Designing a minibinder against a YlxP-like protein

The binder covers a surface made mostly of beta strands on a YlxP-like protein from Lysinibacillus. Hydrophobic side chains make up much of this patch, alongside acidic residues on the strands and basic residues on a helix. All structures and binding effects described here are inferred by computation, not measured.

The target sequence is: MIVYAEVEFIIQTAHSLKEKRAVLQRMITRTKQKFNVSIAEIDHQNVWQRTKLALVAVSSSKDAAEREINHALHYLQSNPSWEQLNVWRDYL

The starting design, a helical minibinder of 66 residues, is: RLTMFEQFIRLGREAGFPDAVFEEFGRQLPDLLAKAANGRRLSASQRDDAAAVELIRLLREYRASQ

In silico complex, binder last:
């Protein structure tokens, strides 16, 4: 079972693309250290105050893959440097 | 042990996605990675993540077209 998620954030404190990328890199690195997911930016790459991330998890167990994605999303949301706009899930 | 990306390939094949979808992914991958890099270098881990994400996006697009 493969679980896929997309999530959007606003980074209102970013005053340059470099500042945005620093926040992004830090959060992506931390998320991968804590959870077994693949994560990458899929939109807004050149926009300072927005990002859209995709996450993918796979497990022989649907519940385990979904739990991993939900824990990773909760962790990303906990970052005070950005505000979550949207979240969306799909299953393959 | 397989990387996360390699696991997605295996599971996609087991789910019945045809070889043509994976061949199309192989053709698109260099451009997809260049977009993900956005003028910067990606680590091996960053490349694997981008590849996995983009593979799943392509599989979702293929499914939707059926």
């Amino acid at each position: 079972m493969i679980v896929y998620a997309e999530v959007e954030f606003i980074i209102q404190t970013a005053h340059s693309l470099k500042e945005k990328r620093a926040v992004l890199q830090r959060m992506i690195t931390r998320t991968k250290q804590k959870f077994n997911v693949s994560i990458a930016e899929i939109d807004h790459q050149n926009v300072w105050q927005r990002t859209k991330l995709a996450l993918v998890a796979v497990s022989s167990s649907k519940d385990a893959a979904e739990r991993e994605i939900n824990h990773a999303l909760h962790y990303l949301q906990s970052n005070p440097s950005w505000e979550q706009l949207n979240v969306w899930r799909d299953y393959l | 042990r397989l990387t996360m990306f390699e696991q997605f390939i295996r599971l996609g094949r087991e789910a019945g996605f045809p070889d043509a979808v994976f061949e199309e992914f192989g053709r698109q991958l260099p451009d997809l990675l260049a977009k993900a890099a956005n003028g910067r270098r990606l680590s091996a881990s960053q490349r694997d993540d981008a590849a996995a994400v983009e593979l799943i996006r392509l599989l979702r697009e293929y499914r939707a077209s059926q």

Each variant is made from the best design so far and compared with it. Mutations always refer to the binder.

What happens when K35M and D49Q are made together? The variant ranks worse and is set aside. Binder Asp49, in helix 3, forms a salt bridge with target Lys32 and a hydrogen bond to target Ser38. Neutral Gln49 rests against these residues without those bonds, a likely cost even though binder Ser45 gains a hydrogen bond to Lys32. In helix 2, Met35 gives up only a glancing contact with target Gln45.

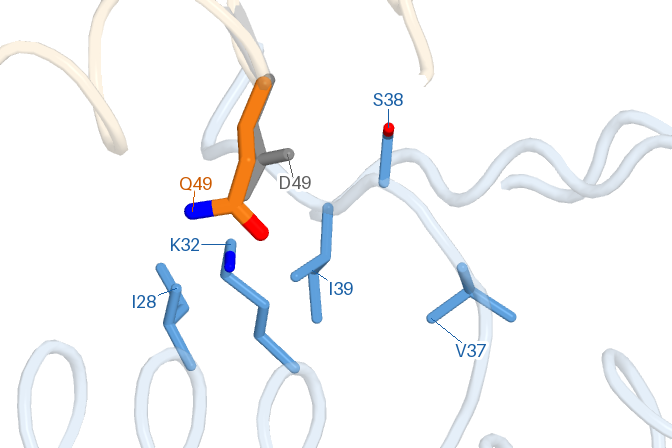
D49Q is shown with the old side chain in gray, the new one in orange, and target residues including Lys32 and Ser38 in blue. Here and below, any dashes link polar atoms that lie close in one sampled model; the description keeps to bonds found in a majority of the models.

How do M4N and L11A, both in helix 1, fare? The pair is predicted to be helpful and is carried forward. Binder Met4 lies against target Asn36, Val37 and Ser38, whereas Asn4 only grazes Asn36 and Ser38. Ala11 keeps the leucine's contact with target Ile2 but not Val58. These reduced contacts do not explain the gain.

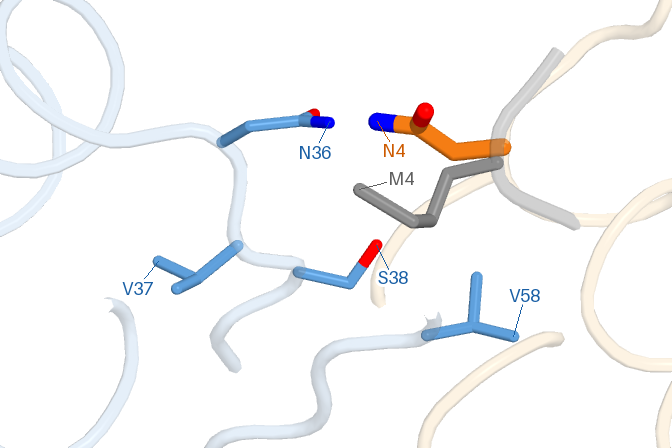
M4N is shown beside target Asn36, Val37, Ser38 and Val58.

Do N38S and D49S change the ranking? They are predicted to be harmless but bring no gain, so neither is kept. In a binder loop, Ser38 preserves the asparagine's hydrogen bond to target Asn46 and adds contact with Gln45. Ser49 loses the aspartate's salt bridge and its bond to target Ser38, but hydrogen bonds to target Lys32, as does binder Ser45, which may compensate.

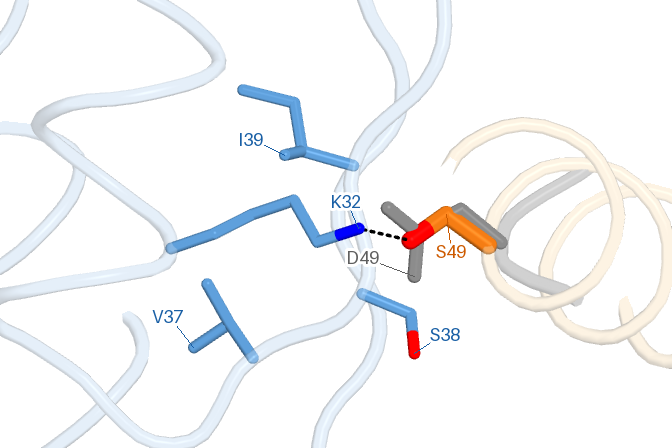
D49S appears with target Lys32, Ser38 and Ile39.

What comes of combining N4M with I56V? The variant ranks better and becomes the best design so far. The restored Met4 brushes target Asn36 and Ser38, as Asn4 does, and also Val58. In helix 3, binder Val56 meets target Ile2, Tyr4 and Val56, just like the isoleucine. A smaller branched side chain may fit this hydrophobic patch more comfortably, but the contacts single out neither mutation.

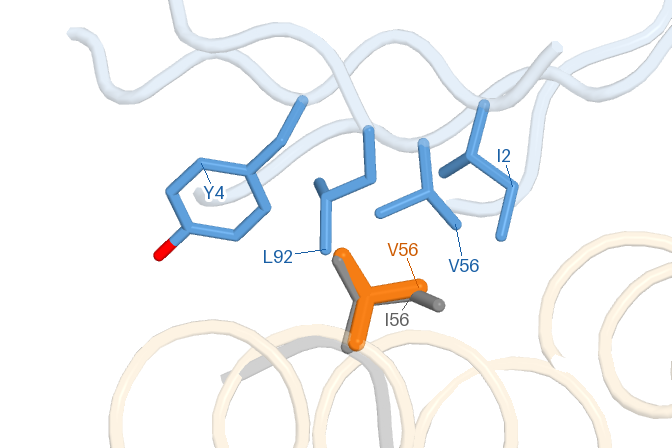
I56V is shown among target Ile2, Tyr4, Val56 and Leu92.

How does the design respond to A52T and R63E in helix 3? The predicted effect is negative, and both are dropped. Binder Arg63 forms a salt bridge with target Asp90 and a hydrogen bond to the backbone of Tyr91. Glu63 makes neither and shares the aspartate's charge, a plausible cause of the decline. Thr52 settles against target Ser38, which the alanine only skims.

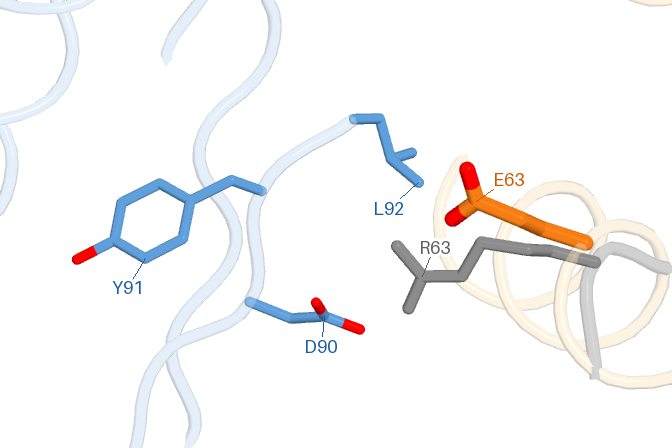
R63E is shown near target Asp90, Tyr91 and Leu92.

Where does a variant with A11S and L59R rank? It ranks far worse and is discarded. Binder position 11 shifts from target Ile2 to Val58, while Arg59 in helix 3 takes over the leucine's contact with target Leu92. Binder Val56 also loses target Ile2, and Arg63 loses its backbone hydrogen bond. Both mutations put polar groups against hydrophobic side chains, so either could be responsible.

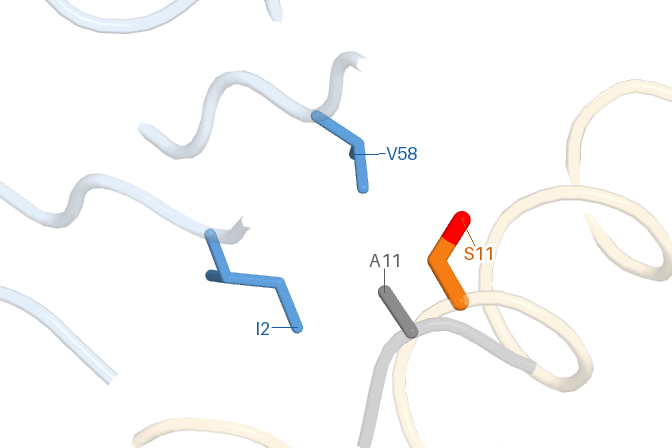
A11S appears beside target Ile2 and Val58.

What do M4I and D49H do? They are predicted to be harmful and are not kept. Binder His49 retains the hydrogen bond to target Ser38 but lacks the salt bridge to Lys32, again suggesting that a polar link to this lysine matters. Ile4 may contribute too, since of the methionine's light contacts it keeps only target Ser38.

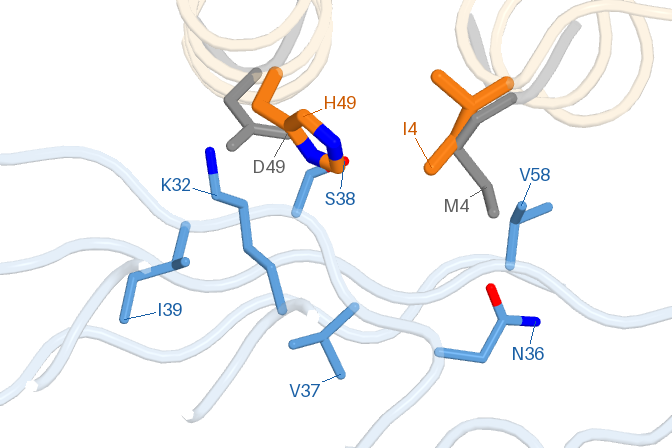
D49H and M4I are shown with target Lys32, Asn36, Ser38 and Val58.

What is the effect of A50M with R60D, both in helix 3? The variant ranks worse, leaving the best design so far unchanged. Binder Arg60 lies against target Tyr4 and Leu92 and forms salt bridges with Glu6 and Asp90. Asp60 loses the bridges and Tyr4, and places a negative charge near Asp90. That probably outweighs the fuller contact that Met50 makes with target Ala40.

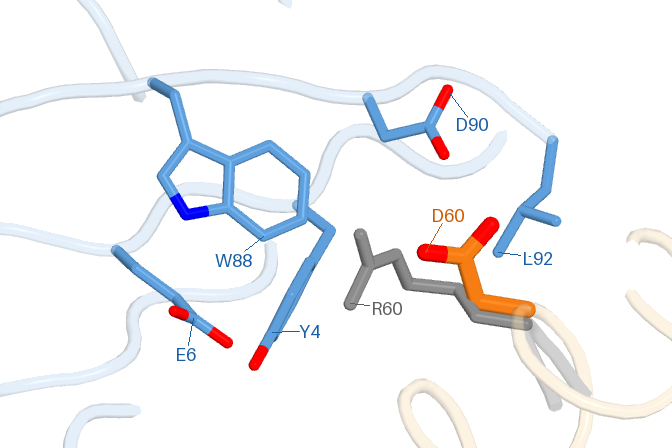
R60D is shown among target Tyr4, Glu6, Asp90 and Leu92.

How do A11L and R40H turn out? Their predicted effect is negative, so Ala11 and Arg40 stay. In a binder loop, His40 replaces a like-charge approach to target Arg21 with a hydrogen bond, which looks favorable. Leu11 contacts target Val58 instead of Ile2. Given the earlier gain with L11A, extra bulk at position 11 is the likelier problem, though neither variant isolates it.

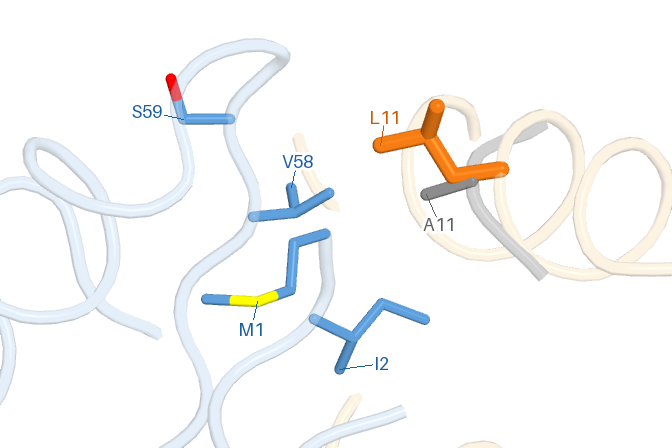
A11L appears with target Met1, Ile2, Val58 and Ser59.

What follows from F17L and R57I? The pair is predicted to be very harmful and is rejected. Binder Phe17 reaches target Leu92 from a loop, whereas Leu17 finds no lasting partner on the target. In helix 3, Arg57 spans target Tyr4 and Ile42, but Ile57 meets only Tyr4. Lost reach at either position could account for the result.

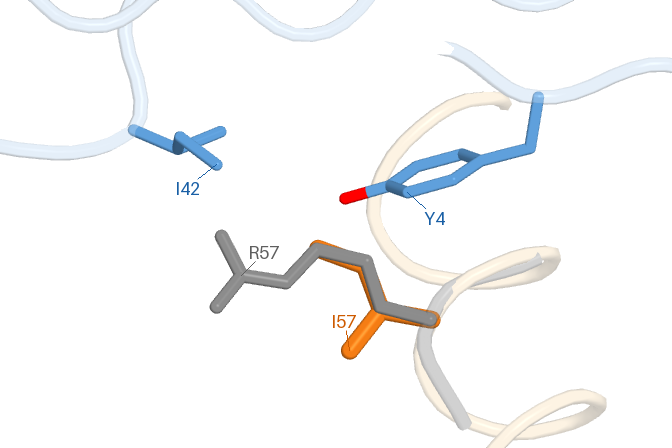
R57I is shown beside target Tyr4 and Ile42.

How does a variant carrying Q7L and R60N compare? It ranks far worse and is not pursued. In helix 1, binder position 7 only grazes target Val58 with either side chain. Short, neutral Asn60 loses the arginine's salt bridges and scarcely reaches target Tyr4, Asp90 and Leu92, making it the more probable cause.

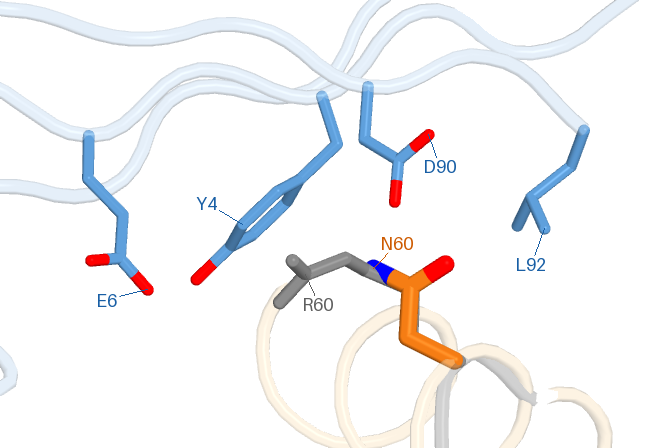
R60N appears near target Tyr4, Glu6, Asp90 and Leu92.

What happens with V53W and L59V in helix 3? The predicted effect is strongly negative, and neither is kept. Binder Val53 nestles against target Ile39, Ala40 and Ala54, and Leu59 against Leu92. The variant cannot be placed reliably on the target, so its contacts are unknown. Tryptophan may be too large for the valine's space, though shortening residue 59 could also matter.

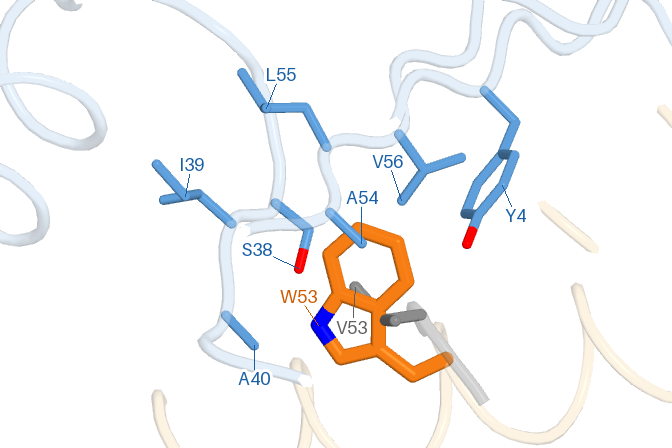
V53W is shown with target Ile39, Ala40, Ala54 and Val56.

Do A15V and V56A make a difference? The variant ranks far worse and is dropped. Binder position 15, in helix 1, skims target Leu92 both before and after. Ala56 still meets target Tyr4 and Val56 but no longer Ile2, suggesting that alanine is too small to fill this hydrophobic patch.

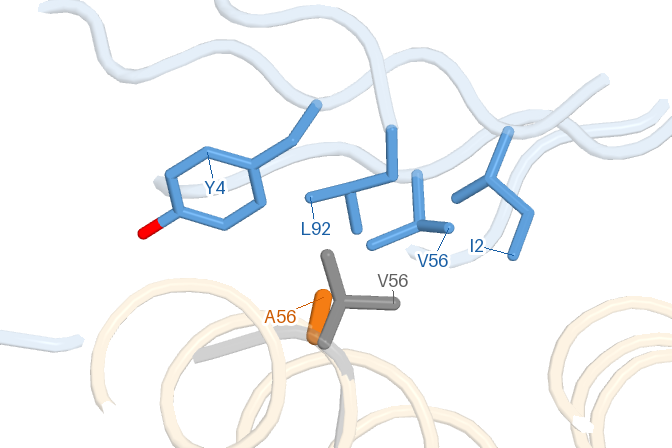
V56A appears among target Ile2, Tyr4, Val56 and Leu92.

How do D49F and R60L fare together? They are predicted to be very harmful and are left behind. Binder Phe49 spreads over target Ser38, Ile39, Ala40, Ala54 and Val56, while Leu60 meets Trp88, Asp90 and Leu92. The salt bridges from these binder positions disappear. Added hydrophobic contact apparently cannot replace them, even with a new bridge from binder Arg57 to target Glu6.

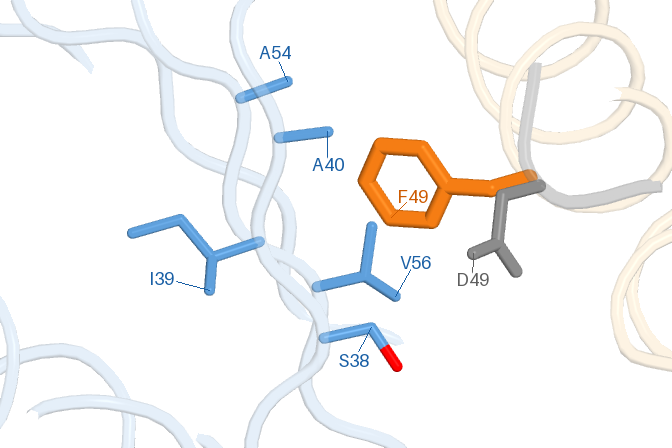
D49F is shown near target Ser38, Ile39, Ala40, Ala54 and Val56, with the old binder laid onto the new pose.

What results from F8V and A50V? The predicted effect is positive, and both are carried forward. In helix 1, binder Phe8 presses against target Ile2, Val56, Ala57 and Val58, an area that Val8 touches only lightly. Val50, like the alanine, just brushes target Ala40. Binder Met4 now sits firmly against target Asn36, Val37 and Ser38. Removing the ring may let helix 1 settle, but the mutations' contributions cannot be separated.

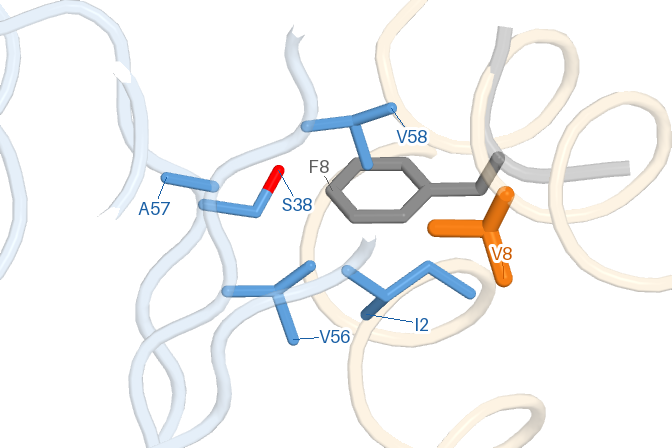
F8V is shown beside target Ile2, Val56, Ala57 and Val58.

Where do Q7L and L59F leave the design? It ranks about the same, so neither is adopted. Binder Leu7 rests on target Val58 as the glutamine does. Phe59 keeps target Leu92 and adds Ile2, a gain perhaps offset as binder Asp49 loses target Ile39 and binder Val53 loses Ile39 and Ala40.

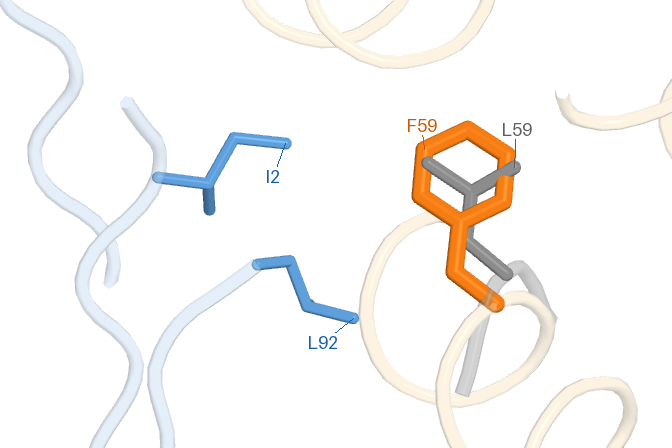
L59F appears with target Ile2 and Leu92.

The best design overall carries F8V, L11A, A50V and I56V. It ranks far better than the start, and its interface is predicted with confidence.

Its sequence is: RLTMFEQVIRAGREAGFPDAVFEEFGRQLPDLLAKAANGRRLSASQRDDVAAVELVRLLREYRASQ

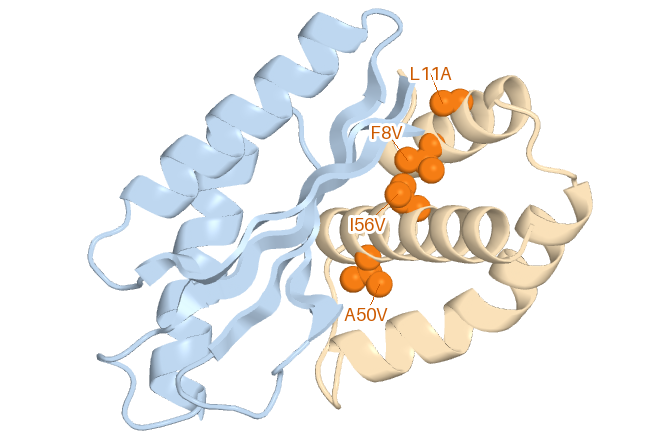
The whole final complex is shown with the target in pale blue, the binder in pale orange, and side chains that differ from the start as orange spheres.

The predictions favor a binder whose helix 3 carries the interface, although paired mutations make each position's preference an inference. At its center, valines at 53 and 56 suit the target's hydrophobic strands, while variants with tryptophan at 53 or alanine at 56 rank far worse. Around them, the predictions favor binder Arg60 and Arg63 facing the acidic patch of target Glu6 and Asp90, and the long Arg57 across target Tyr4 and Ile42. Position 49 does best with a side chain that bonds to target Lys32, either aspartate or serine. Near target Leu92, leucine or phenylalanine at 59 and phenylalanine at 17 are favored.

In helix 1, the preferred combination is Met4 with small nonpolar residues at 8 and 11. The predictions argue against acidic side chains near target Asp90, polar ones at binder positions 11 and 59, and trading salt bridges for hydrophobic bulk.